# Side-chain substitutions in a minibinder against PemK

The target is the growth inhibitor PemK from Alphaproteobacteria.

Target sequence: MNYSYLWEYEYVKGRDEGIKDRPVAVVLVTQTKDGIDQVHVVPMTTKPPARDQLAIEVPDAVRRDLGLSGDRSWIVITEWNRFAWPGYDIRPVPGREPSVSYGYLPASFFRRVRDAIVSAGIGRPINRD

Starting binder sequence: QRIRFVGVGIFKPSGRSPKAARLFRALMDAMLEVVRNAPDDEDDDAVQEKIIKAMKKVKKAAQ

Folding the sequences together gives this model.
Amino acid sequence: MNYSYLWEYEYVKGRDEGIKDRPVAVVLVTQTKDGIDQVHVVPMTTKPPARDQLAIEVPDAVRRDLGLSGDRSWIVITEWNRFAWPGYDIRPVPGREPSVSYGYLPASFFRRVRDAIVSAGIGRPINRD
Amino acid sequence: QRIRFVGVGIFKPSGRSPKAARLFRALMDAMLEVVRNAPDDEDDDAVQEKIIKAMKKVKKAAQ
């Protein structure tokens, strides 16, 4: 089955300049009342962020370990999507021959991204009660 | 609704390779299993390390 629309259950804040083709980081997992896992992703880009975007630069060591192209990369936390698992379409890591494309944020960078998302209030579930 | 912060880079592999799709699904399933089984009070860093370990195990088994 072709799942080229892995991001079809998304909402996006901010401008979208080719964001749909960019690698993403999974930053948050939530579970609905029905027990369905929802995966929240933020895009990674080689373009310097615009003034209305909040972004965290990916350190060189992490960028290289993830196989991201270019000299500099950012995670843009103001442009994020949510989808129910399972996800579908998969691309090779840029700059490498065809391989399974995934990576991990090491602890210190993971904390930096998490703290930035929490501080910005982005991606938190809406409390209605 | 339960919330867990994680840190996994997902890259969109090109093509329609059944092998790559199976590996991706196995990696995501392994991450989600760790998240579901983690105690609510477990530190996010500890959960992230468990996720990394589980995903490495899946990748090794797929070779």
């Amino acid at each position: 089955m072709n799942y080229s629309y892995l991001w079809e259950y998304e909402y996006v804040k901010g401008r979208d300049e080719g964001i749909k083709d960019r690698p993403v980081a999974v930053v948050l997992v939530t579970q609905t009342k029905d027990g369905i896992d929802q995966v929240h992703v933020v895009p990674m880009t080689t373009k310097p962020p615009a003034r209305d975007q909040l972004a965290i630069e990916v350190p060189d060591a992490v960028r290289r370990d993830l196989g991201l192209s270019g000299d500099r990369s950012w995670i843009v936390i103001t442009e994020w999507n949510r989808f129910a698992w399972p996800g579908y379409d998969i691309r090779p890591v840029p700059g490498r021959e065809p391989s399974v494309s995934y990576g991990y944020l090491p602890a210190s960078f993971f904390r930096r991204v998490r703290d930035a998302i929490v501080s910005a209030g982005i991606g938190r579930p809406i409390n209605r009660d | 609704q339960r919330i867990r912060f994680v840190g996994v880079g997902i890259f969109k592999p090109s093509g329609r390779s059944p092998k790559a799709a199976r590996l991706f699904r196995a990696l995501m399933d392994a991450m989600l299993e760790v998240v579901r089984n983690a105690p609510d009070d477990e530190d996010d860093d500890a959960v992230q390390e468990k996720i990394i370990k589980a995903m490495k195990k899946v990748k090794k088994a797929a070779q």

The structures and binding effects described here may be plausible, but all are predictions and none has been measured.

1. Following Arg25Tyr and Asp44Glu, the complex with the target is predicted to be less stable. In the binder's first helix, Tyr25 keeps the arginine's contact with the target's Trp85 and also reaches Ile90. In the second helix, Glu44 preserves the salt bridge to the target's Arg114 but no longer lies against Phe110. The longer acid may fit this spot less well, although the two substitutions are not tested separately. The starting design remains the parent.

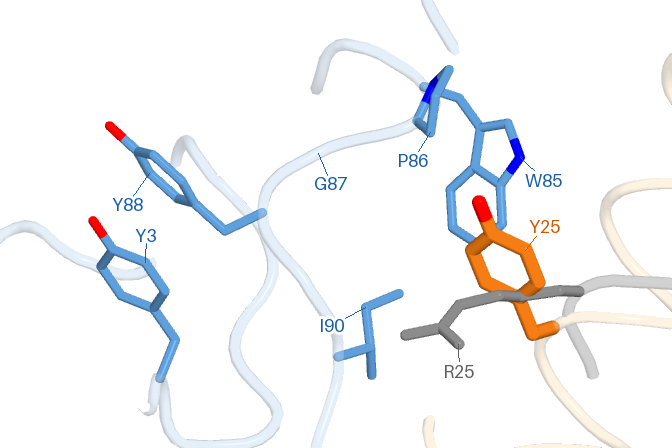
Arg25Tyr near the target's Trp85, Tyr88 and Ile90, with the old side chain in gray, the new one in orange and target residues in blue. Only one of the repeated predictions is pictured each time, with dashes for its possible hydrogen bonds; the description keeps to bonds found in a majority of the models.

2. If Arg4Lys and Ile10Val are engineered into this binder, the target is expected to find it a looser partner. Lys4 keeps the first strand's backbone hydrogen bond to the target's Val29. In the second strand, Ile10 rests on the target's Val24 and Val26, whereas Val10 meets Met44 and Leu66. The backbone bond to Val24 passes from binder residue 10 to residue 11, which suggests that the strand has slipped along its partner. Neither substitution is kept.

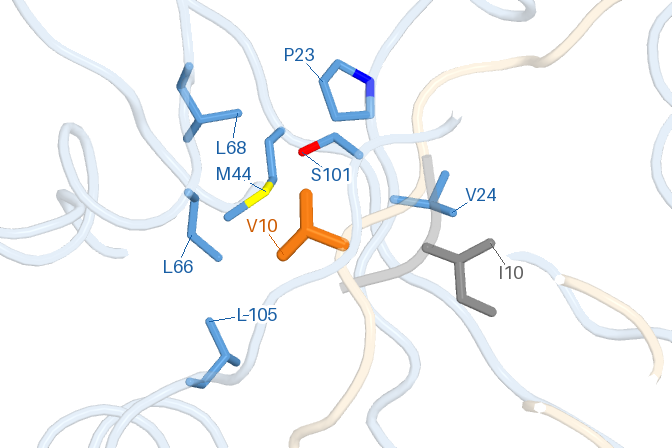
Ile10Val with the target's Val24, Met44 and Leu66.

3. It is the Phe24Tyr, Arg25Tyr and Asp45Asn mutant whose binding is assessed here, and that binding is predicted to be on par with the parent's. Both tyrosines keep the original contacts with the target's Trp85, and Tyr24 still touches Ile90. Neutral Asn45 gives up the salt bridge to the target's Arg111 and only grazes the surface. Either that bridge contributes little or the tyrosines offset its loss. The parent is unchanged.

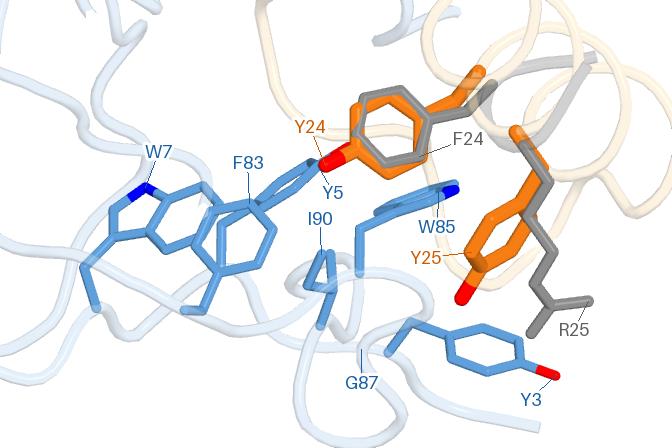
Phe24Tyr and Arg25Tyr beside the target's Phe83, Trp85 and Ile90.

4. Introduced into the parent, Arg4Phe, Pro13Phe and Asp44Ser produce a predicted loss in binding. Pro13, in a binder loop, has little contact with the target, while Phe13 lies against its Trp7 and Ile90 and forms a backbone hydrogen bond to Leu6. Phe4 maintains the strand pairing. However, Ser44 trades the salt bridge with the target's Arg114 for a hydrogen bond and leaves Phe110, and binder Ile10 loses its backbone bond to the target's Val24. These losses may outweigh the new aromatic packing, and the mutant is discarded.

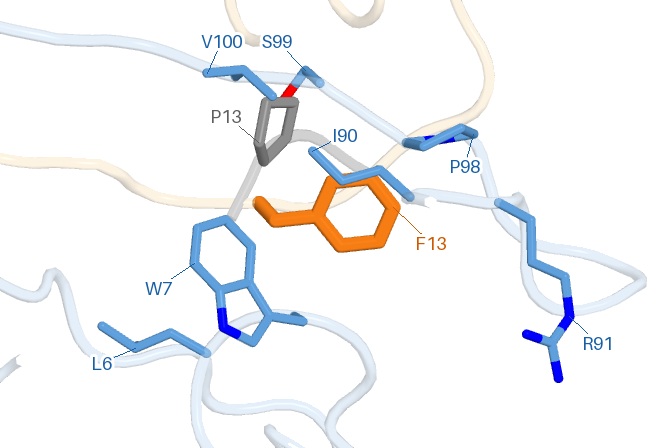
Pro13Phe near the target's Leu6, Trp7 and Ile90.

5. Predicted binding affinity following Val6Arg turns out far lower. Val6 sits in the loop between the binder's strands, nestled against the target's Val26, Val27 and Val29, with a backbone hydrogen bond to Val27. The mutant cannot be placed reliably on the target, so its contacts are unknown. A long, charged side chain probably cannot be accommodated on this compact hydrophobic patch. Val6 stays.

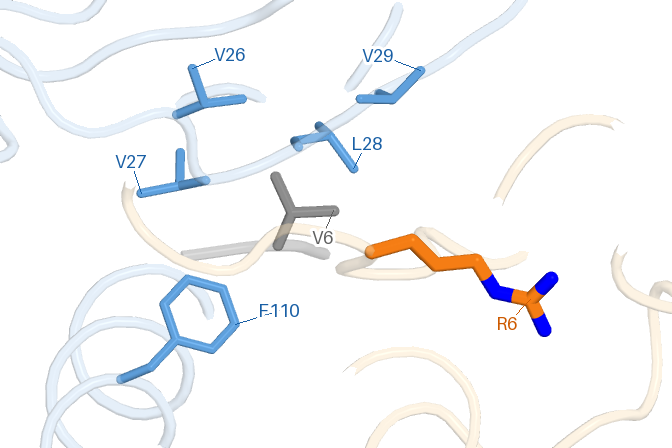
Val6Arg beside the target's Val26, Val27 and Val29.

6. Following Val6Gly, Lys12Leu and Leu32Ile, the modelled complex is less stable. Gly6 retains the backbone bond to the target's Val27 but has no side chain to cover the three valines, and neighboring binder Gly7 loses its bond to the target's Leu105. Leu12 touches the target's Ser101 in place of the lysine's Ile90 and Arg91, while Ile32 keeps the leucine's contacts. Lost packing at position 6 is a likely cost, though it is not isolated here. None of the substitutions is retained.

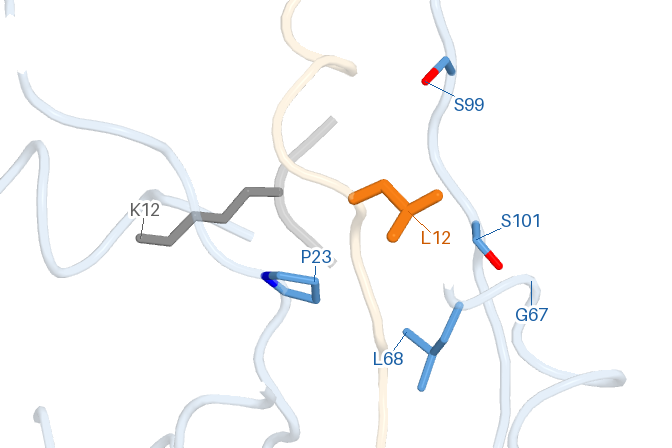
Lys12Leu near the target's Pro23, Ser99 and Ser101, with the old binder laid onto the new pose.

7. If Ile3Glu is engineered into this binder, the target is predicted to find it a tighter partner. Ile3, in the first strand, lies against the target's Leu28, Thr30 and Pro125. Glutamate keeps only Thr30 from that group but forms a salt bridge with Arg124, which binder Phe5 now touches as well. With a positive charge within reach, this position appears better served by an acid than by a hydrophobic group. The mutant becomes the parent.

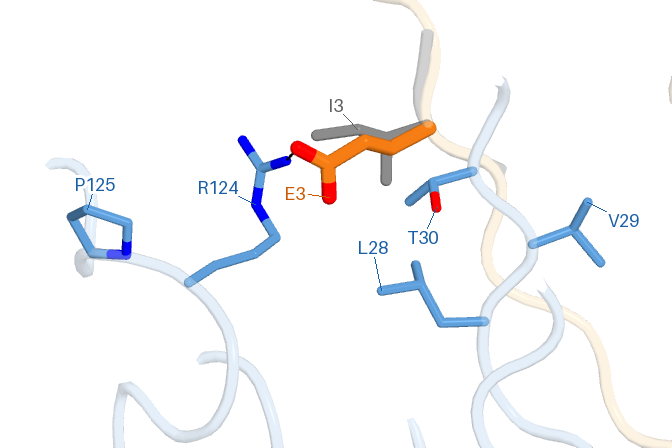
Ile3Glu with the target's Leu28, Thr30, Arg124 and Pro125.

8. It is the Phe11Asn, Arg16Met and Phe24Tyr mutant that is assessed next, and its computed binding is stronger than the parent's. Phe11 packs among the target's Pro23, Leu66, Leu68, Ser101 and Tyr102. Asn11 covers less surface but hydrogen-bonds to the backbone of Leu66 and Gly67, while keeping the strand pairing with Ser101. Met16 exchanges the arginine's contact with the target's Pro92 for Ile90, Val100 and a backbone bond to Val93. Tyr24 touches the target's Tyr102 in place of Tyr88. The new hydrogen bonds may explain the gain, which comes even though binder Glu3 loses its salt bridge. All three substitutions are carried forward.

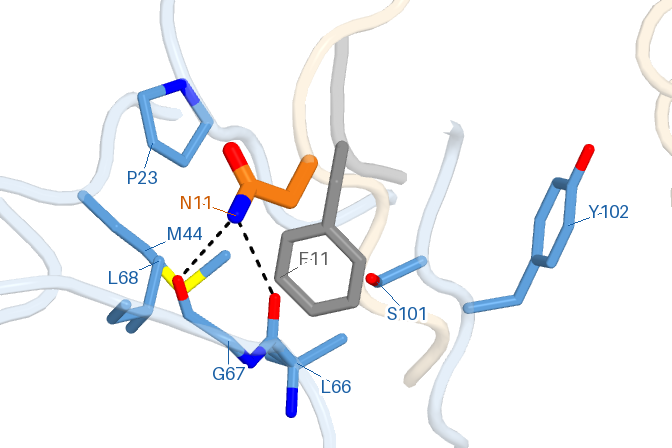
Phe11Asn among the target's Pro23, Leu66, Gly67 and Ser101.

9. Introduced into the parent, Val8Ile and Ala21Leu produce a predicted gain in binding. Ile8 keeps the second strand's backbone bond to the target's Val26, and its extra carbon reaches Tyr104. In the first helix, Ala21 scarcely meets the target's Ile90, whereas Leu21 rests on both Ile90 and Pro92. Each modest enlargement seems to fill space beside a nonpolar surface, although their shares of the gain cannot be separated. This mutant is the new parent.

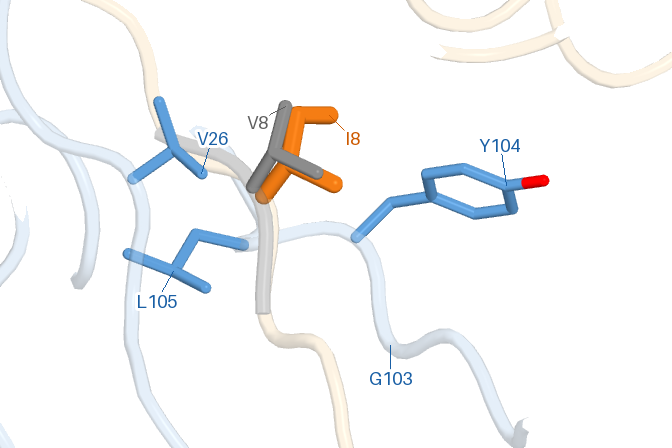
Val8Ile with the target's Val26, Gly103 and Tyr104.

10. Modelled binding affinity following Arg25Ile and Leu27Glu turns out lower. Ile25 leaves the target's Trp85 for Tyr3 and Tyr5. Glu27 still lies against the target's Tyr102 and adds a hydrogen bond to it, but binder Ile10 loses contact with that ring and binder Met28 with the target's Val39. The cost of shielding a carboxylate from water may exceed what one hydrogen bond returns, and leaving Trp85 may also matter. The parent is retained.

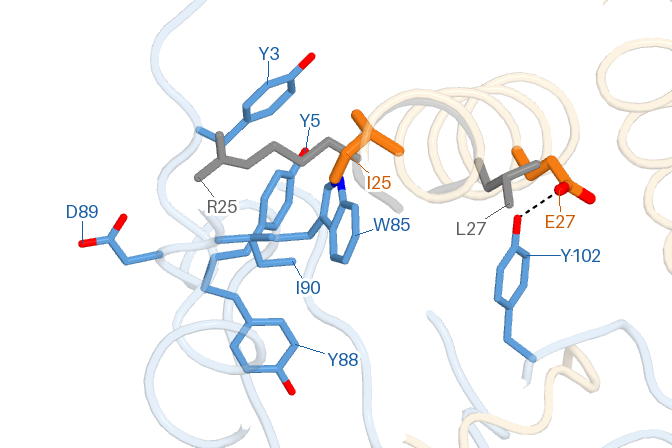
Arg25Ile and Leu27Glu near the target's Tyr3, Tyr5, Trp85 and Tyr102.

11. Following Tyr24Phe, the complex is expected to be less stable. In the current parent, Tyr24 packs against the target's Glu8 and Trp85 and hydrogen-bonds to Glu8. Phenylalanine keeps Trp85 and picks up Tyr102 but loses Glu8. This reversion removes only a hydroxyl group, so it suggests that the hydrogen bond is useful in this parent, even though mutant 3 shows no net benefit with Tyr24 in a different setting. Tyr24 stays.

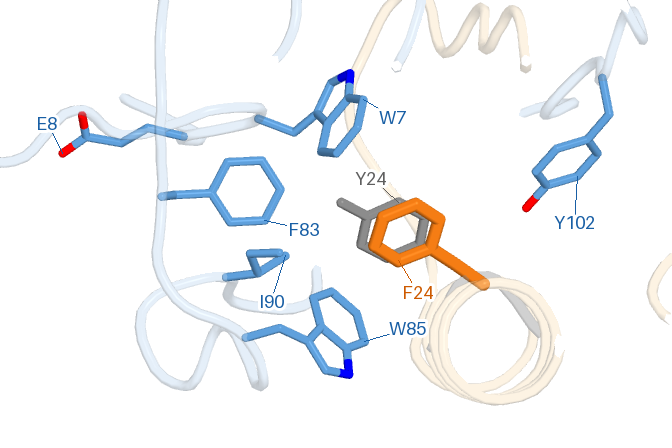
Tyr24Phe beside the target's Glu8, Trp85 and Tyr102.

12. If Ser14Thr is engineered into this binder, the target is predicted to find it an essentially unchanged partner. Ser14, in the loop after the second strand, forms a hydrogen bond through its backbone to the target's Asp21, which Thr14 only brushes. Binder Pro13 and Tyr24 gain contacts with the target's Pro98 and Trp7, respectively. The loop seems able to absorb this small change, and the parent keeps Ser14.

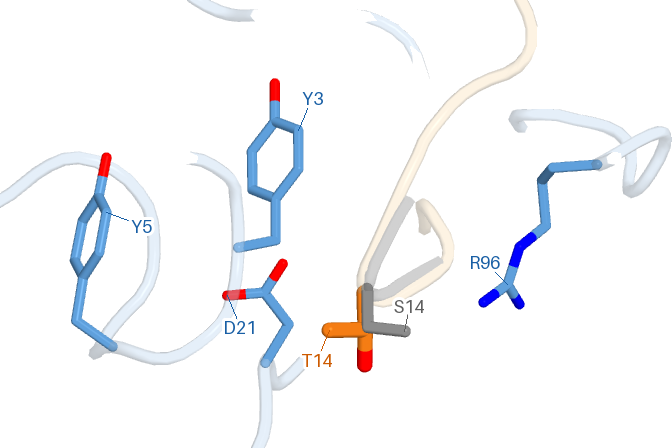
Ser14Thr near the target's Asp21 and Arg96.

13. It is the Gly9Val mutant whose binding is assessed here, and that binding is predicted to be weaker than the parent's. Val9 preserves the glycine's backbone bond to the target's Gly103 and adds packing against Met44, Leu66 and Leu105. Its neighbors, however, lose ground: binder Ile8 leaves the target's Tyr104, and binder Asn11 loses both its hydrogen bond and its packing with Leu66. The branched side chain probably wedges the strand out of its close fit. Gly9 is kept.

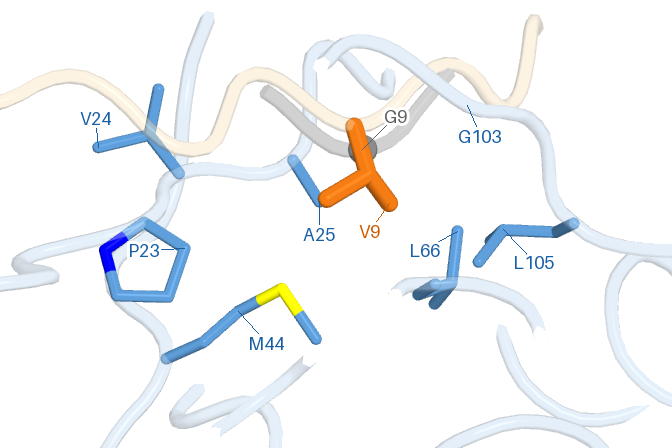
Gly9Val facing the target's Met44, Leu66, Gly103 and Leu105.

14. Introduced into the parent, Leu21Phe, Asp29His and Lys56His produce a large predicted loss in binding. Phe21 meets the same target residues as leucine, Ile90 and Pro92, so its bulk brings no new partner. His29 lacks the aspartate's hydrogen bond to the target's Trp85. In the second helix, His56 fails to keep the lysine's contact with the target's Tyr104, and binder Met55 leaves that ring too. Both helices appear to lose support, but no single substitution can be blamed. The mutant is set aside.

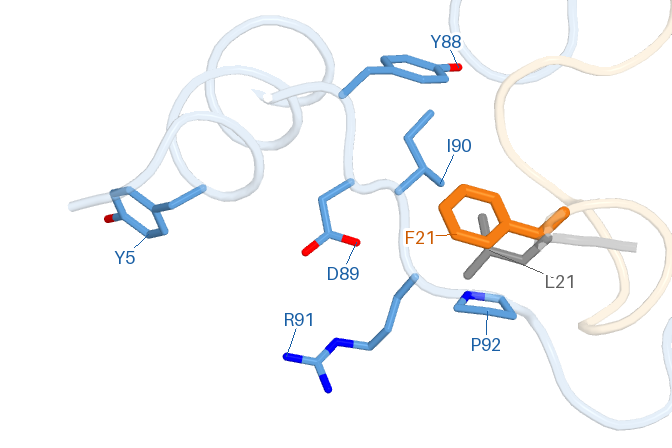
Leu21Phe beside the target's Ile90 and Pro92.

15. Computed binding affinity following Ser17Phe turns out far lower. Ser17, just before the first helix, touches only the target's Arg96, whereas Phe17 spreads over Val93 and the loop from Gly95 to Pro98. Meanwhile, binder Ile8, Asn11 and Lys12 lose their packing with the target's Tyr104, Leu66 and Val100, respectively. Fitting a ring against this largely polar loop may displace the second strand, though the contacts do not fully explain so large a loss. Ser17 stays.

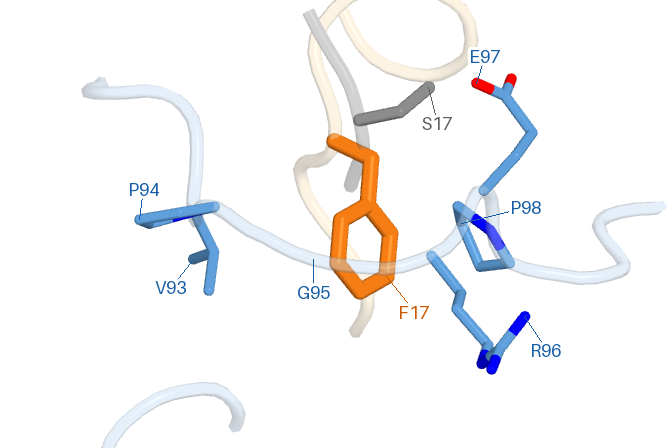
Ser17Phe against the target's loop from Val93 to Pro98.

16. Following Ile8Val and Asn11Phe, the complex is predicted to be much less stable. Both substitutions restore starting residues. Val8 no longer reaches the target's Tyr104. Phe11 does not return to its original site but lies against the target's Val100 and Tyr102, giving up the asparagine's contacts with Pro23 and Leu66 and the backbone bond to Ser101. The result supports Ile8 and Asn11 as a pair, and suggests that the effect of a residue depends on the substitutions made around it. The parent stands.

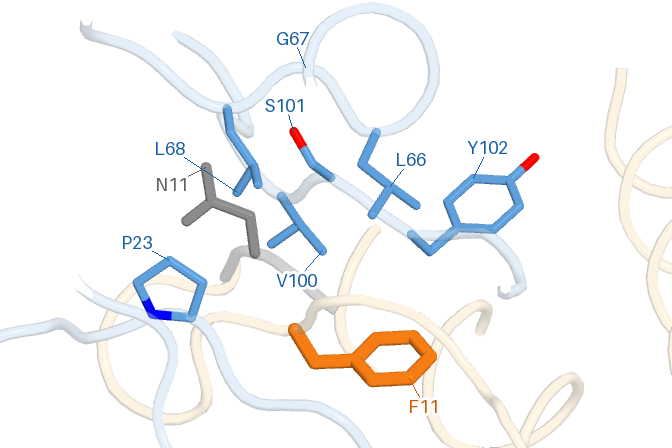
Asn11Phe near the target's Pro23, Leu66, Val100 and Tyr102.

17. If Gly9Val, Ser14Arg and Asp45Glu are engineered into this binder, the target is expected to find it a looser partner. Val9 again packs against the target's Met44, Leu66 and Leu105, while binder Ile8 and Asn11 lose their packing with Tyr104 and Leu66. Arg14 gives up the bond to the target's Asp21, touches Tyr11 and brings a positive charge close to Arg96. Glu45 keeps the salt bridge to the target's Arg111 and adds Phe110. Gly9Val alone is unfavorable in mutant 13 and could account for this result, with charge repulsion perhaps contributing. No substitution is kept.

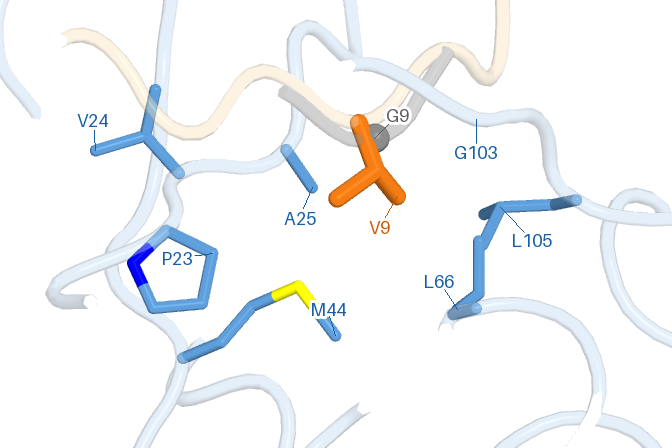
Gly9Val with the target's Ala25, Met44, Leu66 and Leu105.

18. It is the Arg4Ser, Leu21Ala and Lys59Arg mutant that is assessed here, and its predicted binding is far weaker than the parent's. In the parent, Arg4 pairs through its backbone with the target's Val29, Leu21 rests on Ile90 and Pro92, and Lys59 hardly reaches Tyr102. No dependable arrangement of the mutant complex emerges. Ala21 presumably forfeits the leucine's packing, and serine may support the first strand less well, but the cause remains uncertain. The parent is retained.

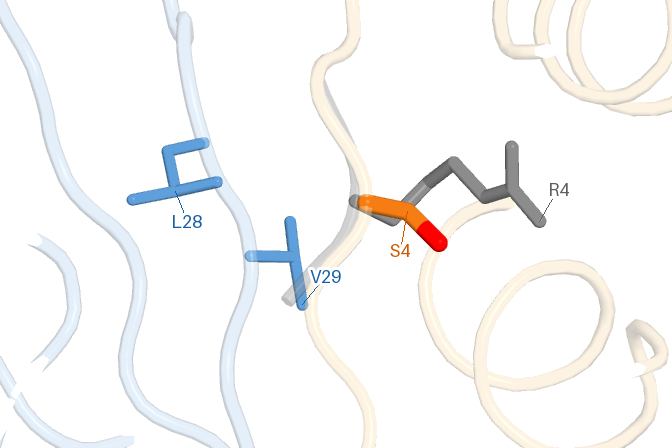
Arg4Ser beside the target's Leu28 and Val29.

The best design overall is mutant 9, which carries Ile3Glu, Val8Ile, Phe11Asn, Arg16Met, Ala21Leu and Phe24Tyr. It is predicted to bind far better than the starting design, and its interface is modelled with confidence.

Final binder sequence: QRERFVGIGINKPSGMSPKALRLYRALMDAMLEVVRNAPDDEDDDAVQEKIIKAMKKVKKAAQ

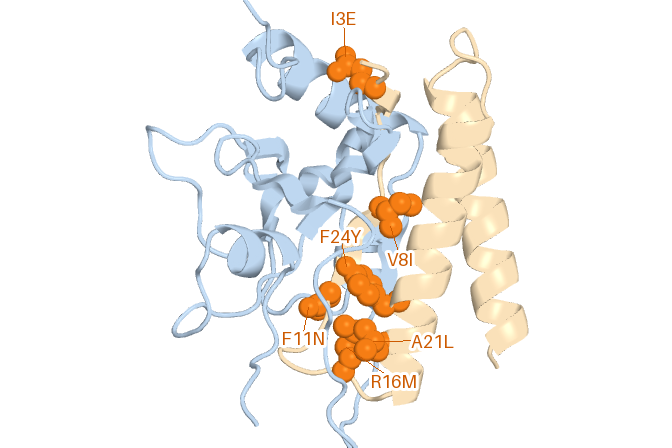
The whole final complex, with the target in pale blue, the binder in pale orange and the side chains that differ from the start as orange spheres.

The predictions favor a binder whose strands pair closely with the target's backbone at Val24 to Gln31 and at Ser101 to Leu105. Along this stretch of the binder, Phe5 covers the target's Leu28, Phe110, Ile117 and Val118, and position 6 suits a compact hydrophobic residue. Position 9 favors glycine over valine, flanked by isoleucines at 8 and 10, while asparagine at 11 offers a hydrogen bond to the backbone of the target's Leu66. Glutamate is favored over isoleucine at binder position 3, although its salt bridge does not persist in the final model.

Beyond the strands, the models favor medium-sized hydrophobic residues at binder positions 16 and 21, against the target's Val100, Ile90 and Pro92, and tyrosine at 24 to reach Glu8. The best design also surrounds the target's Trp85 with binder Met28, Asp29 and Leu32, packs its second helix against the target's Tyr104, and pairs opposite charges: binder Arg36 with the target's Asp37, and binder Asp44 and Asp45 with the target's Arg114 and Arg111, respectively. The clearest things to avoid in the binder are arginine at 6, a branched side chain at 9, a bulky ring at 17 and loss of the hydroxyl at 24. Added contacts tend to help in these predictions only when the second strand keeps its fit.